# Nanobody replacements against a Ferrimonas acetyltransferase

The target was an acetyltransferase (GNAT) domain-containing protein from Ferrimonas.

Target sequence: MSCPDLICQPLEVMALPLVDRFYRQHGGKDRCRRHDRVWVARRQGRMVAVARRVPLESHWVLRGLLVDDTERRQGVATELLQCLLEECDEPLWCFALSHLKPLYVSLGFQCLDTAAEPLPKAVAGALAAYRRSQPGLLGFIRS

Starting nanobody, numbered sequentially along the chain: DVQLVESGGGLVQPGGSLRLSCAASESSFSRYGMAWYRQGPGEQRELVAVINSFGETWYADSVKGRFTISRDNAKNMVYLLMSNLRPEDTAVYYCNRIFYDPWGQGTQVTVSS

The predicted pose of the binder on its target:
Amino acid sequence: MSCPDLICQPLEVMALPLVDRFYRQHGGKDRCRRHDRVWVARRQGRMVAVARRVPLESHWVLRGLLVDDTERRQGVATELLQCLLEECDEPLWCFALSHLKPLYVSLGFQCLDTAAEPLPKAVAGALAAYRRSQPGLLGFIRS
Amino acid sequence: DVQLVESGGGLVQPGGSLRLSCAASESSFSRYGMAWYRQGPGEQRELVAVINSFGETWYADSVKGRFTISRDNAKNMVYLLMSNLRPEDTAVYYCNRIFYDPWGQGTQVTVSS
Repeated sequence: MSCPDLICQPLEVMALPLVDRFYRQHGGKDRCRRHDRVWVARRQGRMVAVARRVPLESHWVLRGLLVDDTERRQGVATELLQCLLEECDEPLWCFALSHLKPLYVSLGFQCLDTAAEPLPKAVAGALAAYRRSQPGLLGFIRS
Repeated sequence: DVQLVESGGGLVQPGGSLRLSCAASESSFSRYGMAWYRQGPGEQRELVAVINSFGETWYADSVKGRFTISRDNAKNMVYLLMSNLRPEDTAVYYCNRIFYDPWGQGTQVTVSS
């Protein structure tokens, strides 16, 4: 039992303002959109982490992972993502810098930025847009 | 509580091989990706290899082609097979989950002629 008292669950759309507050309180710059599918981790009722599945045309992208500083390195991020992924029956994309490659591999993602396979058009466009500010971003897919 | 016990370290000559083992006490072990780290004398701990719950792997460039990570979920074990060892592989080796602070005592690997 690596994360006692941690409860990971989806968050209903009407509660999305709580997530925006969580981002603001913890230095995050992300904001929810109404079609985001949001997962939260709570410890004894307190929100301690958030992650979102964000629509991109016919695809989903993992965005906005944030863990409360006081809960870091206790497996919260990986537990939240495991719960999110176990209830995800659709492919999920992620964009991340190379130093995070081991994390996403540990969660079952595969890096497709090695030119082994072309990205879907919408995903390639999003990655190119994000690379304008973070040129080292890589694309990851979990099926 | 989860305990991680590393073993299999020792003294070996350059070019030699060792197989490290990591025993985990928790039955939920198979859900998580597991990793080996190492910390050499006067160095920071560095990530060496990762294996996810599906058996897919990642290796640091410094060990790619020489080290092999594997797991046995039925026994709650993770292994690191180290081949063609070099003096710069000398370190204490630890297994753990990614971004998880509790560490075992590790196992010492010394590569010396």

Every structure and effect on binding described here was computed by a predictive model, and none was measured.

## Gly33Ala and Ile98His

Replacing the nanobody's Gly33 with alanine and Ile98 with histidine reduced predicted binding. Gly33, in CDR1, had only grazed target Ser106, while Ile98, in CDR3, had rested against target Leu103. The model could not place the new design reliably. A polar histidine may be a poor partner for leucine, but the two effects could not be separated, and the starting nanobody remained the working design.

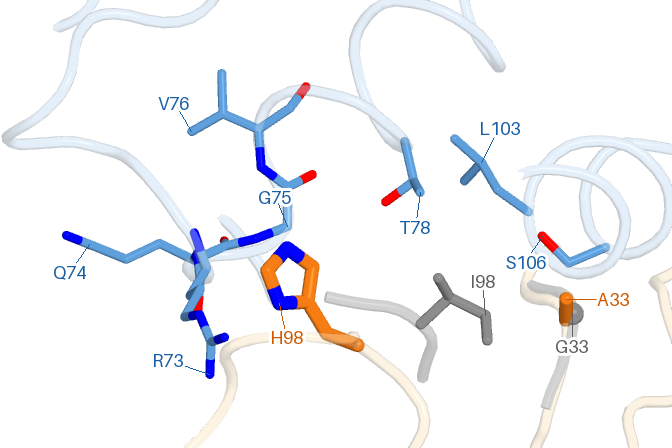
Gly33Ala and Ile98His overlaid on the earlier pose near target Leu103 and Ser106, with old side chains gray, new ones orange and target residues blue. Throughout, dashed lines are the polar contacts of just the one model drawn; the text follows the consensus of the predictions, so the two can differ.

## Tyr32Gln

With Tyr32Gln, the modelled interaction got weaker. This CDR1 tyrosine had hydrogen-bonded to target Ser2 and Glu79, and without it the pose became uncertain. Glutamine can also form hydrogen bonds, so the ring's reach or rigidity may have been what was missed. Tyrosine stayed.

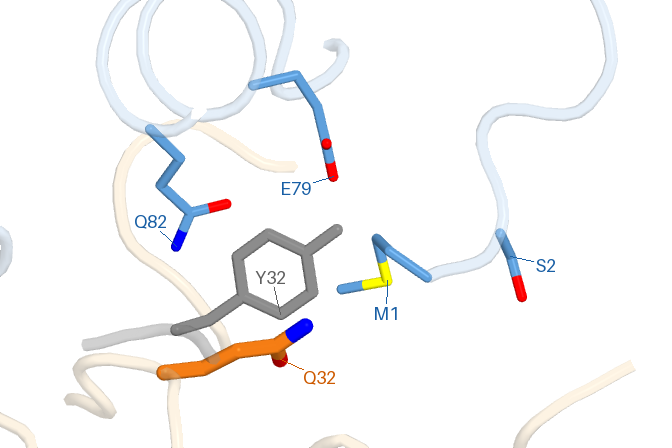
Tyr32Gln beside target Ser2, Glu79 and Gln82.

## Val50Met and Phe54Tyr

The design with Val50Met and Phe54Tyr in CDR2 was inferior by the score. Val50 had touched target Pro102 and Ser106, and Phe54 had lain against target Gly108 and Arg142. Both replacements added bulk, which might have crowded these surfaces, but no dependable pose emerged to test that idea. Neither was kept.

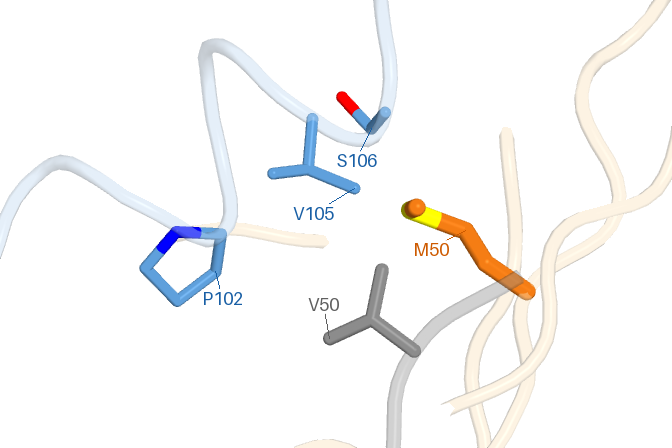
Val50Met next to target Pro102, Val105 and Ser106.

## Arg97Thr

Predicted binding was weaker with Arg97Thr. From CDR3, the arginine had reached out to hydrogen-bond with target Ser2 and Thr78. Threonine is uncharged and probably too short to span that distance. The model lost confidence in the complex, and the replacement was dropped.

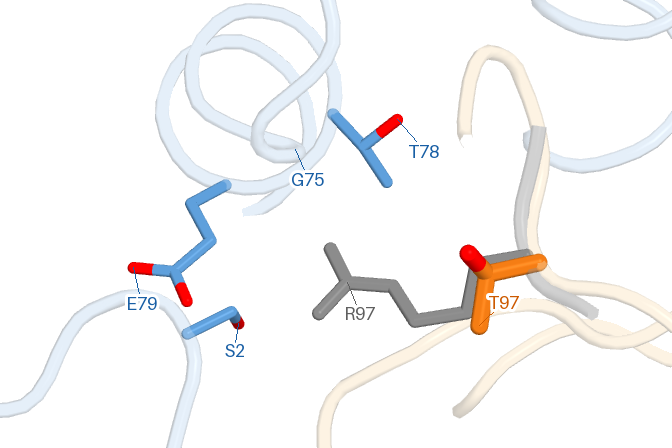
Arg97Thr with target Ser2, Thr78 and Glu79.

## Arg97Leu

Arg97Leu reduced predicted binding and left the pose unresolved. Leucine retains some of arginine's hydrocarbon bulk, but its side chain cannot hydrogen-bond to target Ser2 or Thr78. Together with the threonine result, this suggested a need for a long side chain with a polar or charged tip. Arg97 stayed.

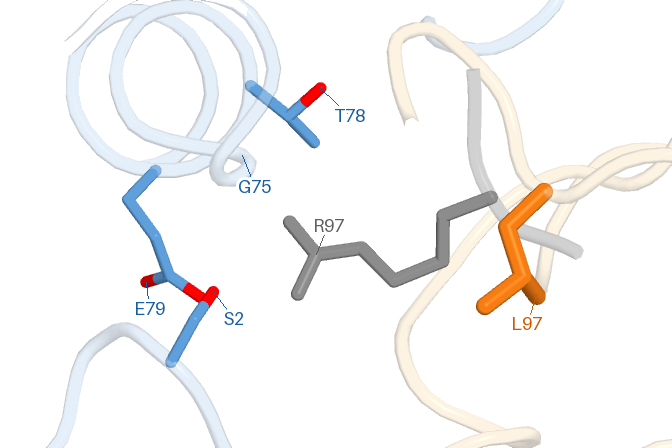
Arg97Leu with target Ser2, Thr78 and Glu79.

## Asn52Ser

Asn52Ser made the modelled interaction much stronger. The CDR2 asparagine had hydrogen-bonded to the backbone of target Val105 and pressed against Ser106, and serine kept only the Ser106 contact. Elsewhere, nanobody Arg31 gained close contact with target Glu86 and nanobody Glu56 with target Gln110, while Phe54 lost touch with target Gly108.

A smaller side chain may have let the loop settle more comfortably against the helix, outweighing the lost hydrogen bond. This became the working design.

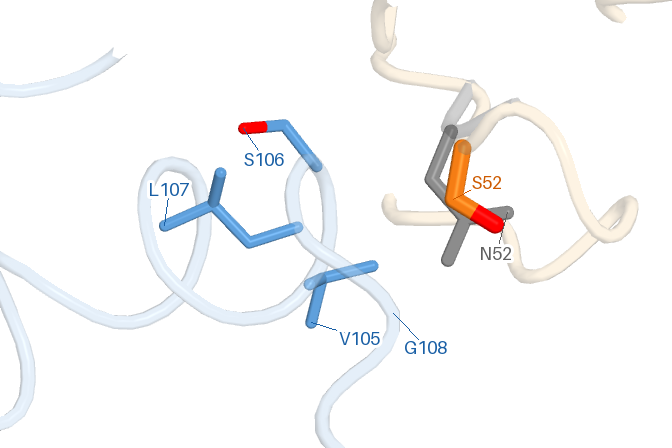
Asn52Ser beside target Val105, Ser106 and Gly108.

## Ser52Arg and Glu56Phe

Combining Ser52Arg with Glu56Phe greatly reduced predicted binding. Ser52 had sat against target Ser106, and Glu56, also in CDR2, had touched and hydrogen-bonded to target Gln110. Arginine may have been too large for its site, and phenylalanine cannot make that side-chain hydrogen bond. With no trustworthy pose, either could have been responsible, and both were discarded.

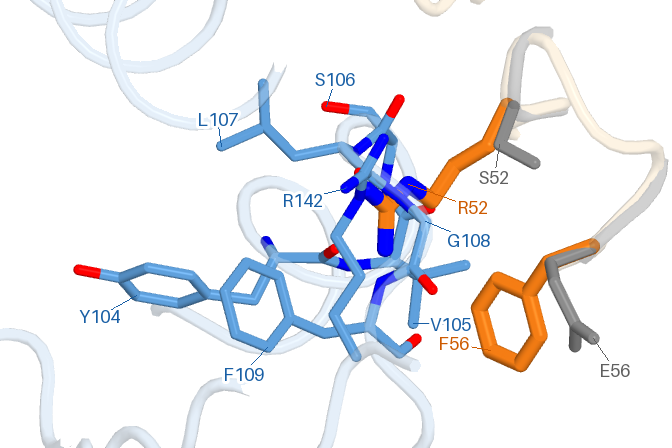
Ser52Arg and Glu56Phe superimposed on the earlier pose, near target Val105, Ser106, Gly108 and Arg142.

## Asp101Glu

Predicted binding was essentially unchanged by Asp101Glu. The CDR3 aspartate had held target Arg73 through a salt bridge, a hydrogen bond between backbones and close packing. Glutamate, one carbon longer, kept only the packing, while nanobody Val50 gained contact with target Val105. The polar bonds to Arg73 therefore seemed dispensable in this setting, though the working design retained aspartate.

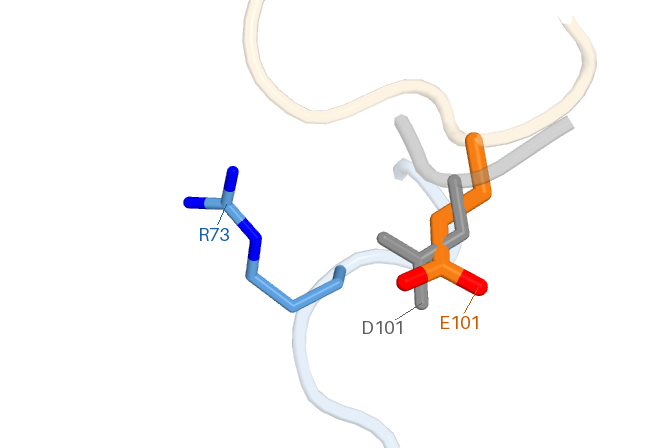
Asp101Glu next to target Arg73.

## Gly33Ile

Gly33Ile left the modelled interaction about as strong as before. Where glycine had just brushed target Ser106, isoleucine reached target Gln82 and Leu107. Nanobody Ser52 also gained a hydrogen bond to the Ser106 backbone, and Glu56 came against that same target residue.

In exchange, nanobody Arg31 lost its packing against target Gln82 and Glu86, and Tyr32 lost its hydrogen bond to target Glu79. Gains and losses apparently cancelled, and the working design did not change.

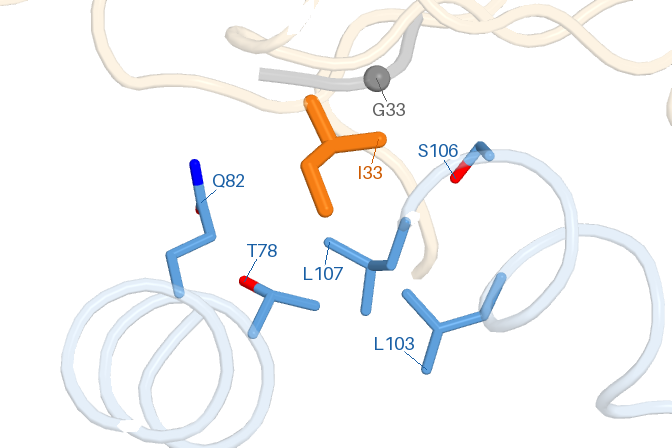
Gly33Ile among target Thr78, Gln82, Ser106 and Leu107.

## Ser53Gly and Glu56Ile

The design carrying Ser53Gly and Glu56Ile was about level by the score. CDR2 position 53 made only glancing contact with target Ser106, both before and after. Ile56 gave up glutamate's hydrogen bond to target Gln110 but lay across Val105, Gly108 and Gln110, and the backbone of nanobody Gly33 gained a hydrogen bond to that of target Ser106. These new contacts may have offset the lost bond. The pair was not adopted.

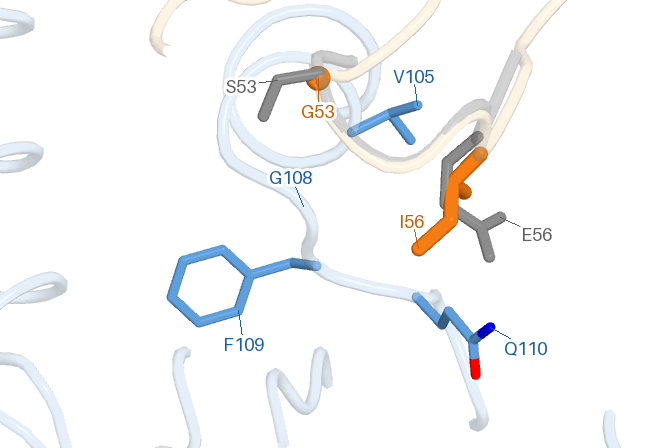
Glu56Ile, from the pair with Ser53Gly, beside target Val105, Gly108 and Gln110.

## Arg31Lys

Arg31Lys weakened the modelled interaction. The CDR1 arginine had formed salt bridges with target Glu79 and Glu86, packed against Gln82 and Glu86, and hydrogen-bonded to Gln82 through its backbone. Lysine preserved only the backbone bond and the Glu86 bridge. The charge was the same, so arginine's broad, flat guanidinium group probably suited this acidic stretch of helix better than a compact amine. Arginine was retained.

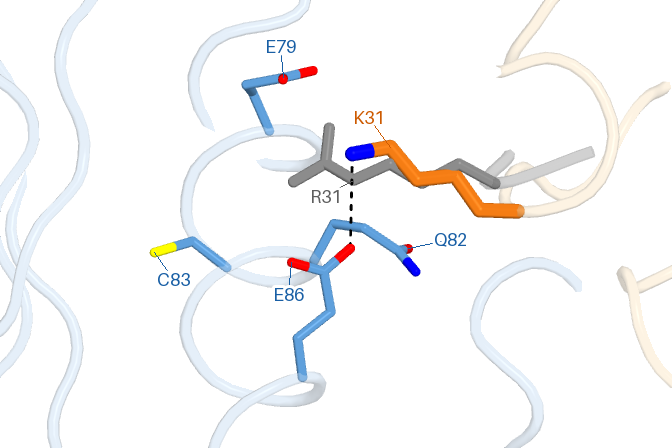
Arg31Lys facing target Glu79, Gln82 and Glu86.

## Thr57Met and Trp58Ile

Predicted binding was far weaker with Thr57Met and Trp58Ile in CDR2. Thr57 had scarcely met target Val105, whereas Trp58 had covered target Lys101, Pro102 and Val105. A broad aromatic ring suits proline and nearby hydrocarbon, and isoleucine offers much less surface. Losing the ring was a plausible cause, but it was not tested alone and the new complex had no reliable pose. Both original residues stayed.

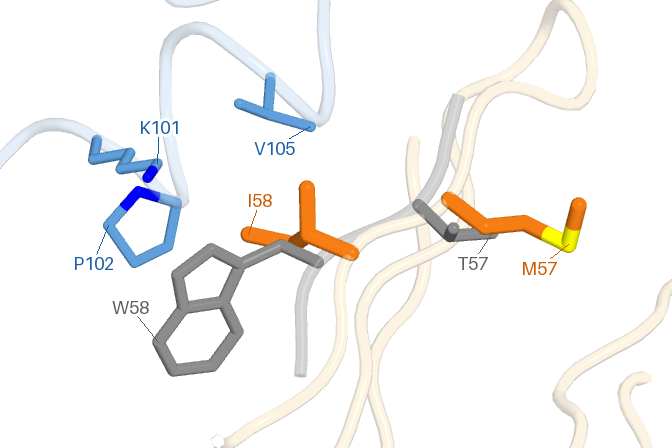
Thr57Met and Trp58Ile near target Lys101, Pro102 and Val105.

## Gly33Ile and Glu56Ile

Together, Gly33Ile and Glu56Ile greatly improved predicted binding. In place of glycine's faint contact with target Ser106, Ile33 nestled against target Thr78, Gln82 and Leu107. Position 56 left target Gln110 and settled against Ser106, whose backbone gained a hydrogen bond from nanobody Ser52. As before, Arg31 lost its packing against target Gln82 and Glu86, and Tyr32 its bond to target Glu79.

Gly33Ile had been neutral alone, as had Glu56Ile alongside Ser53Gly, so the benefit appeared to depend on the combination. Perhaps the two branched, nonpolar side chains supported the same fit against the helices. Both entered the working design.

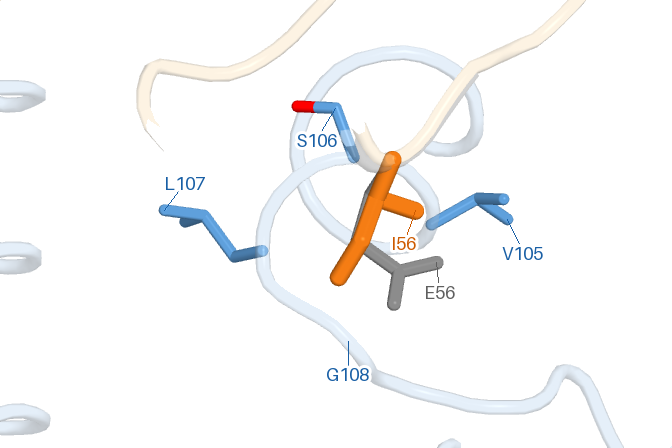
Glu56Ile near target Val105, Ser106 and Gly108, with the old nanobody laid onto the new pose.

## Ser52Gly and Ser53Asp

The design with Ser52Gly and Ser53Asp was superior by the score. Ser52 had touched target Ser106 and hydrogen-bonded to its backbone, while glycine hardly reached it. Position 53 hydrogen-bonded to target Gln82 both as serine and as aspartate.

The contacts alone did not explain the gain. Glycine may have eased the loop's fit, or aspartate may have been a better acceptor for the glutamine amide. The two were carried forward together.

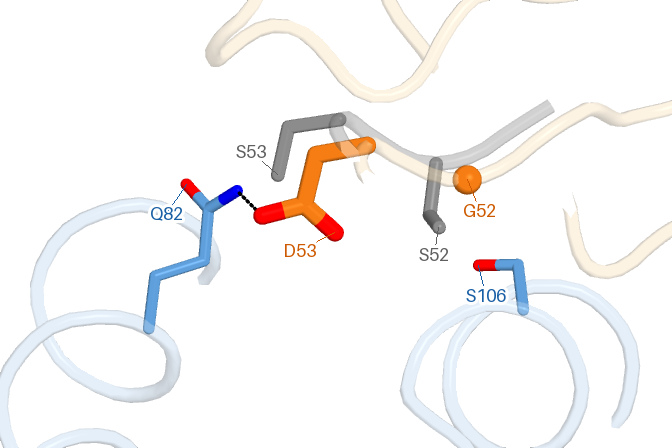
Ser52Gly and Ser53Asp with target Gln82 and Ser106.

## Arg97Thr in the updated design

Arg97Thr, applied to the current working design, made predicted binding much weaker. By this stage Arg97 formed a salt bridge with target Glu79, which a short, neutral threonine could not reproduce, and the model found no convincing pose. The arginine's partners had changed since the start, but its reach and charged tip still seemed important. It was kept.

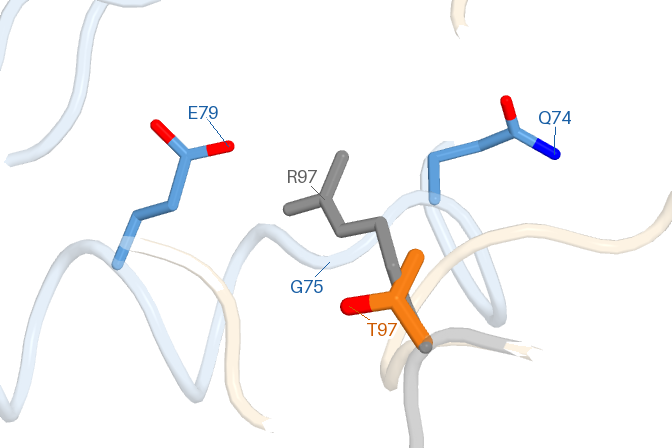
Arg97Thr laid onto the earlier pose, near target Gln74, Gly75 and Glu79.

## Gly52Leu and Tyr100Thr

The modelled interaction got far weaker with Gly52Leu and Tyr100Thr. Gly52 had skimmed target Ser106, and Tyr100, in CDR3, had leaned against target Gln74. Leucine added bulk where small residues had fared well, while threonine removed an aromatic surface. The pose was too uncertain to show which mattered, and neither was kept.

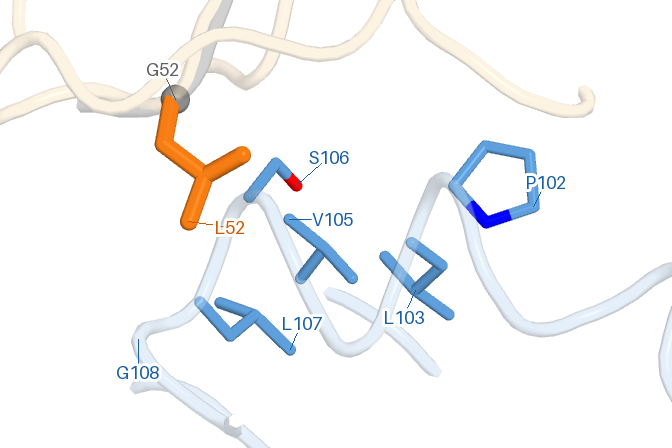
Gly52Leu overlaid on the earlier pose, beside target Val105, Ser106 and Leu107.

## Ile56Phe and Phe99Glu

Ile56Phe with Phe99Glu sharply reduced predicted binding. Phe56 kept isoleucine's contact with target Ser106 and added Gly108, and nanobody Val50 also gained contact with Ser106. In CDR3, Phe99 had lain against target Leu100 and Leu103. Glutamate left both, instead touching target Arg73 and forming a hydrogen bond between its own backbone and that of target Gly75.

Taking a hydrophobic ring away from two leucines was a likely cost, although Phe56 could also have contributed. The pair was discarded.

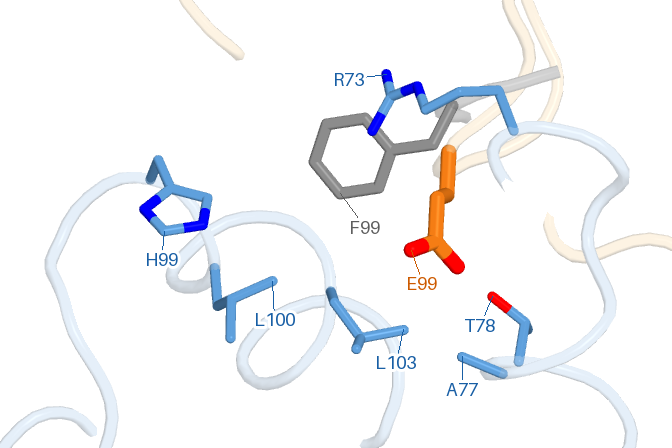
Phe99Glu among target Arg73, Leu100 and Leu103.

## What this target wants from a binder

The best design was the one completed by Ser52Gly and Ser53Asp. It differed from the start by Gly33Ile, Asn52Gly, Ser53Asp and Glu56Ile, with far stronger predicted binding and a confidently modelled interface.

Final nanobody: DVQLVESGGGLVQPGGSLRLSCAASESSFSRYIMAWYRQGPGEQRELVAVIGDFGITWYADSVKGRFTISRDNAKNMVYLLMSNLRPEDTAVYYCNRIFYDPWGQGTQVTVSS

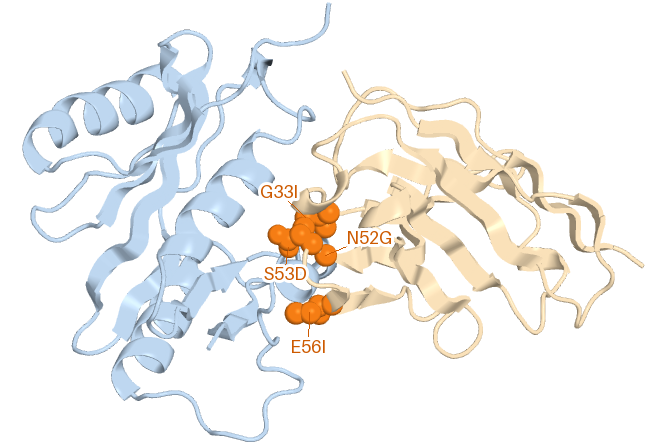
The final complex, with the target pale blue, the nanobody pale orange and the side chains that differ from the start shown as orange spheres.

The predictions favored arginines facing the target's acidic helix, with nanobody Arg31 bridging to Glu86 and Arg97 to Glu79. Even lysine fell short at position 31. Nearby, nanobody Asp53 hydrogen-bonded to target Gln82.

Along the target helix spanning Leu100 to Leu107, they favored nonpolar cover. Nanobody Trp58 lay over Pro102 and Val105, Ile98 over Pro102 and Leu103, and Phe99 over Leu100 and Leu103, with framework Leu47 also touching Pro102. Isoleucines at 33 and 56 paid off as a pair, the first against target Thr78, Gln82 and Leu107 and the second against Ser106. Position 52 did best with a small residue, serine or glycine. At the target's loop, nanobody Tyr100 met Gln74 and Asp101 met Arg73, where glutamate was also tolerated.

The predictions argued against replacing either arginine, or swapping Tyr32 for glutamine. More tentatively, since these came from paired replacements, they disfavored bulk at position 52, phenylalanine at 56, polar residues at 98 or 99, and loss of the aromatic ring at 58 or 100.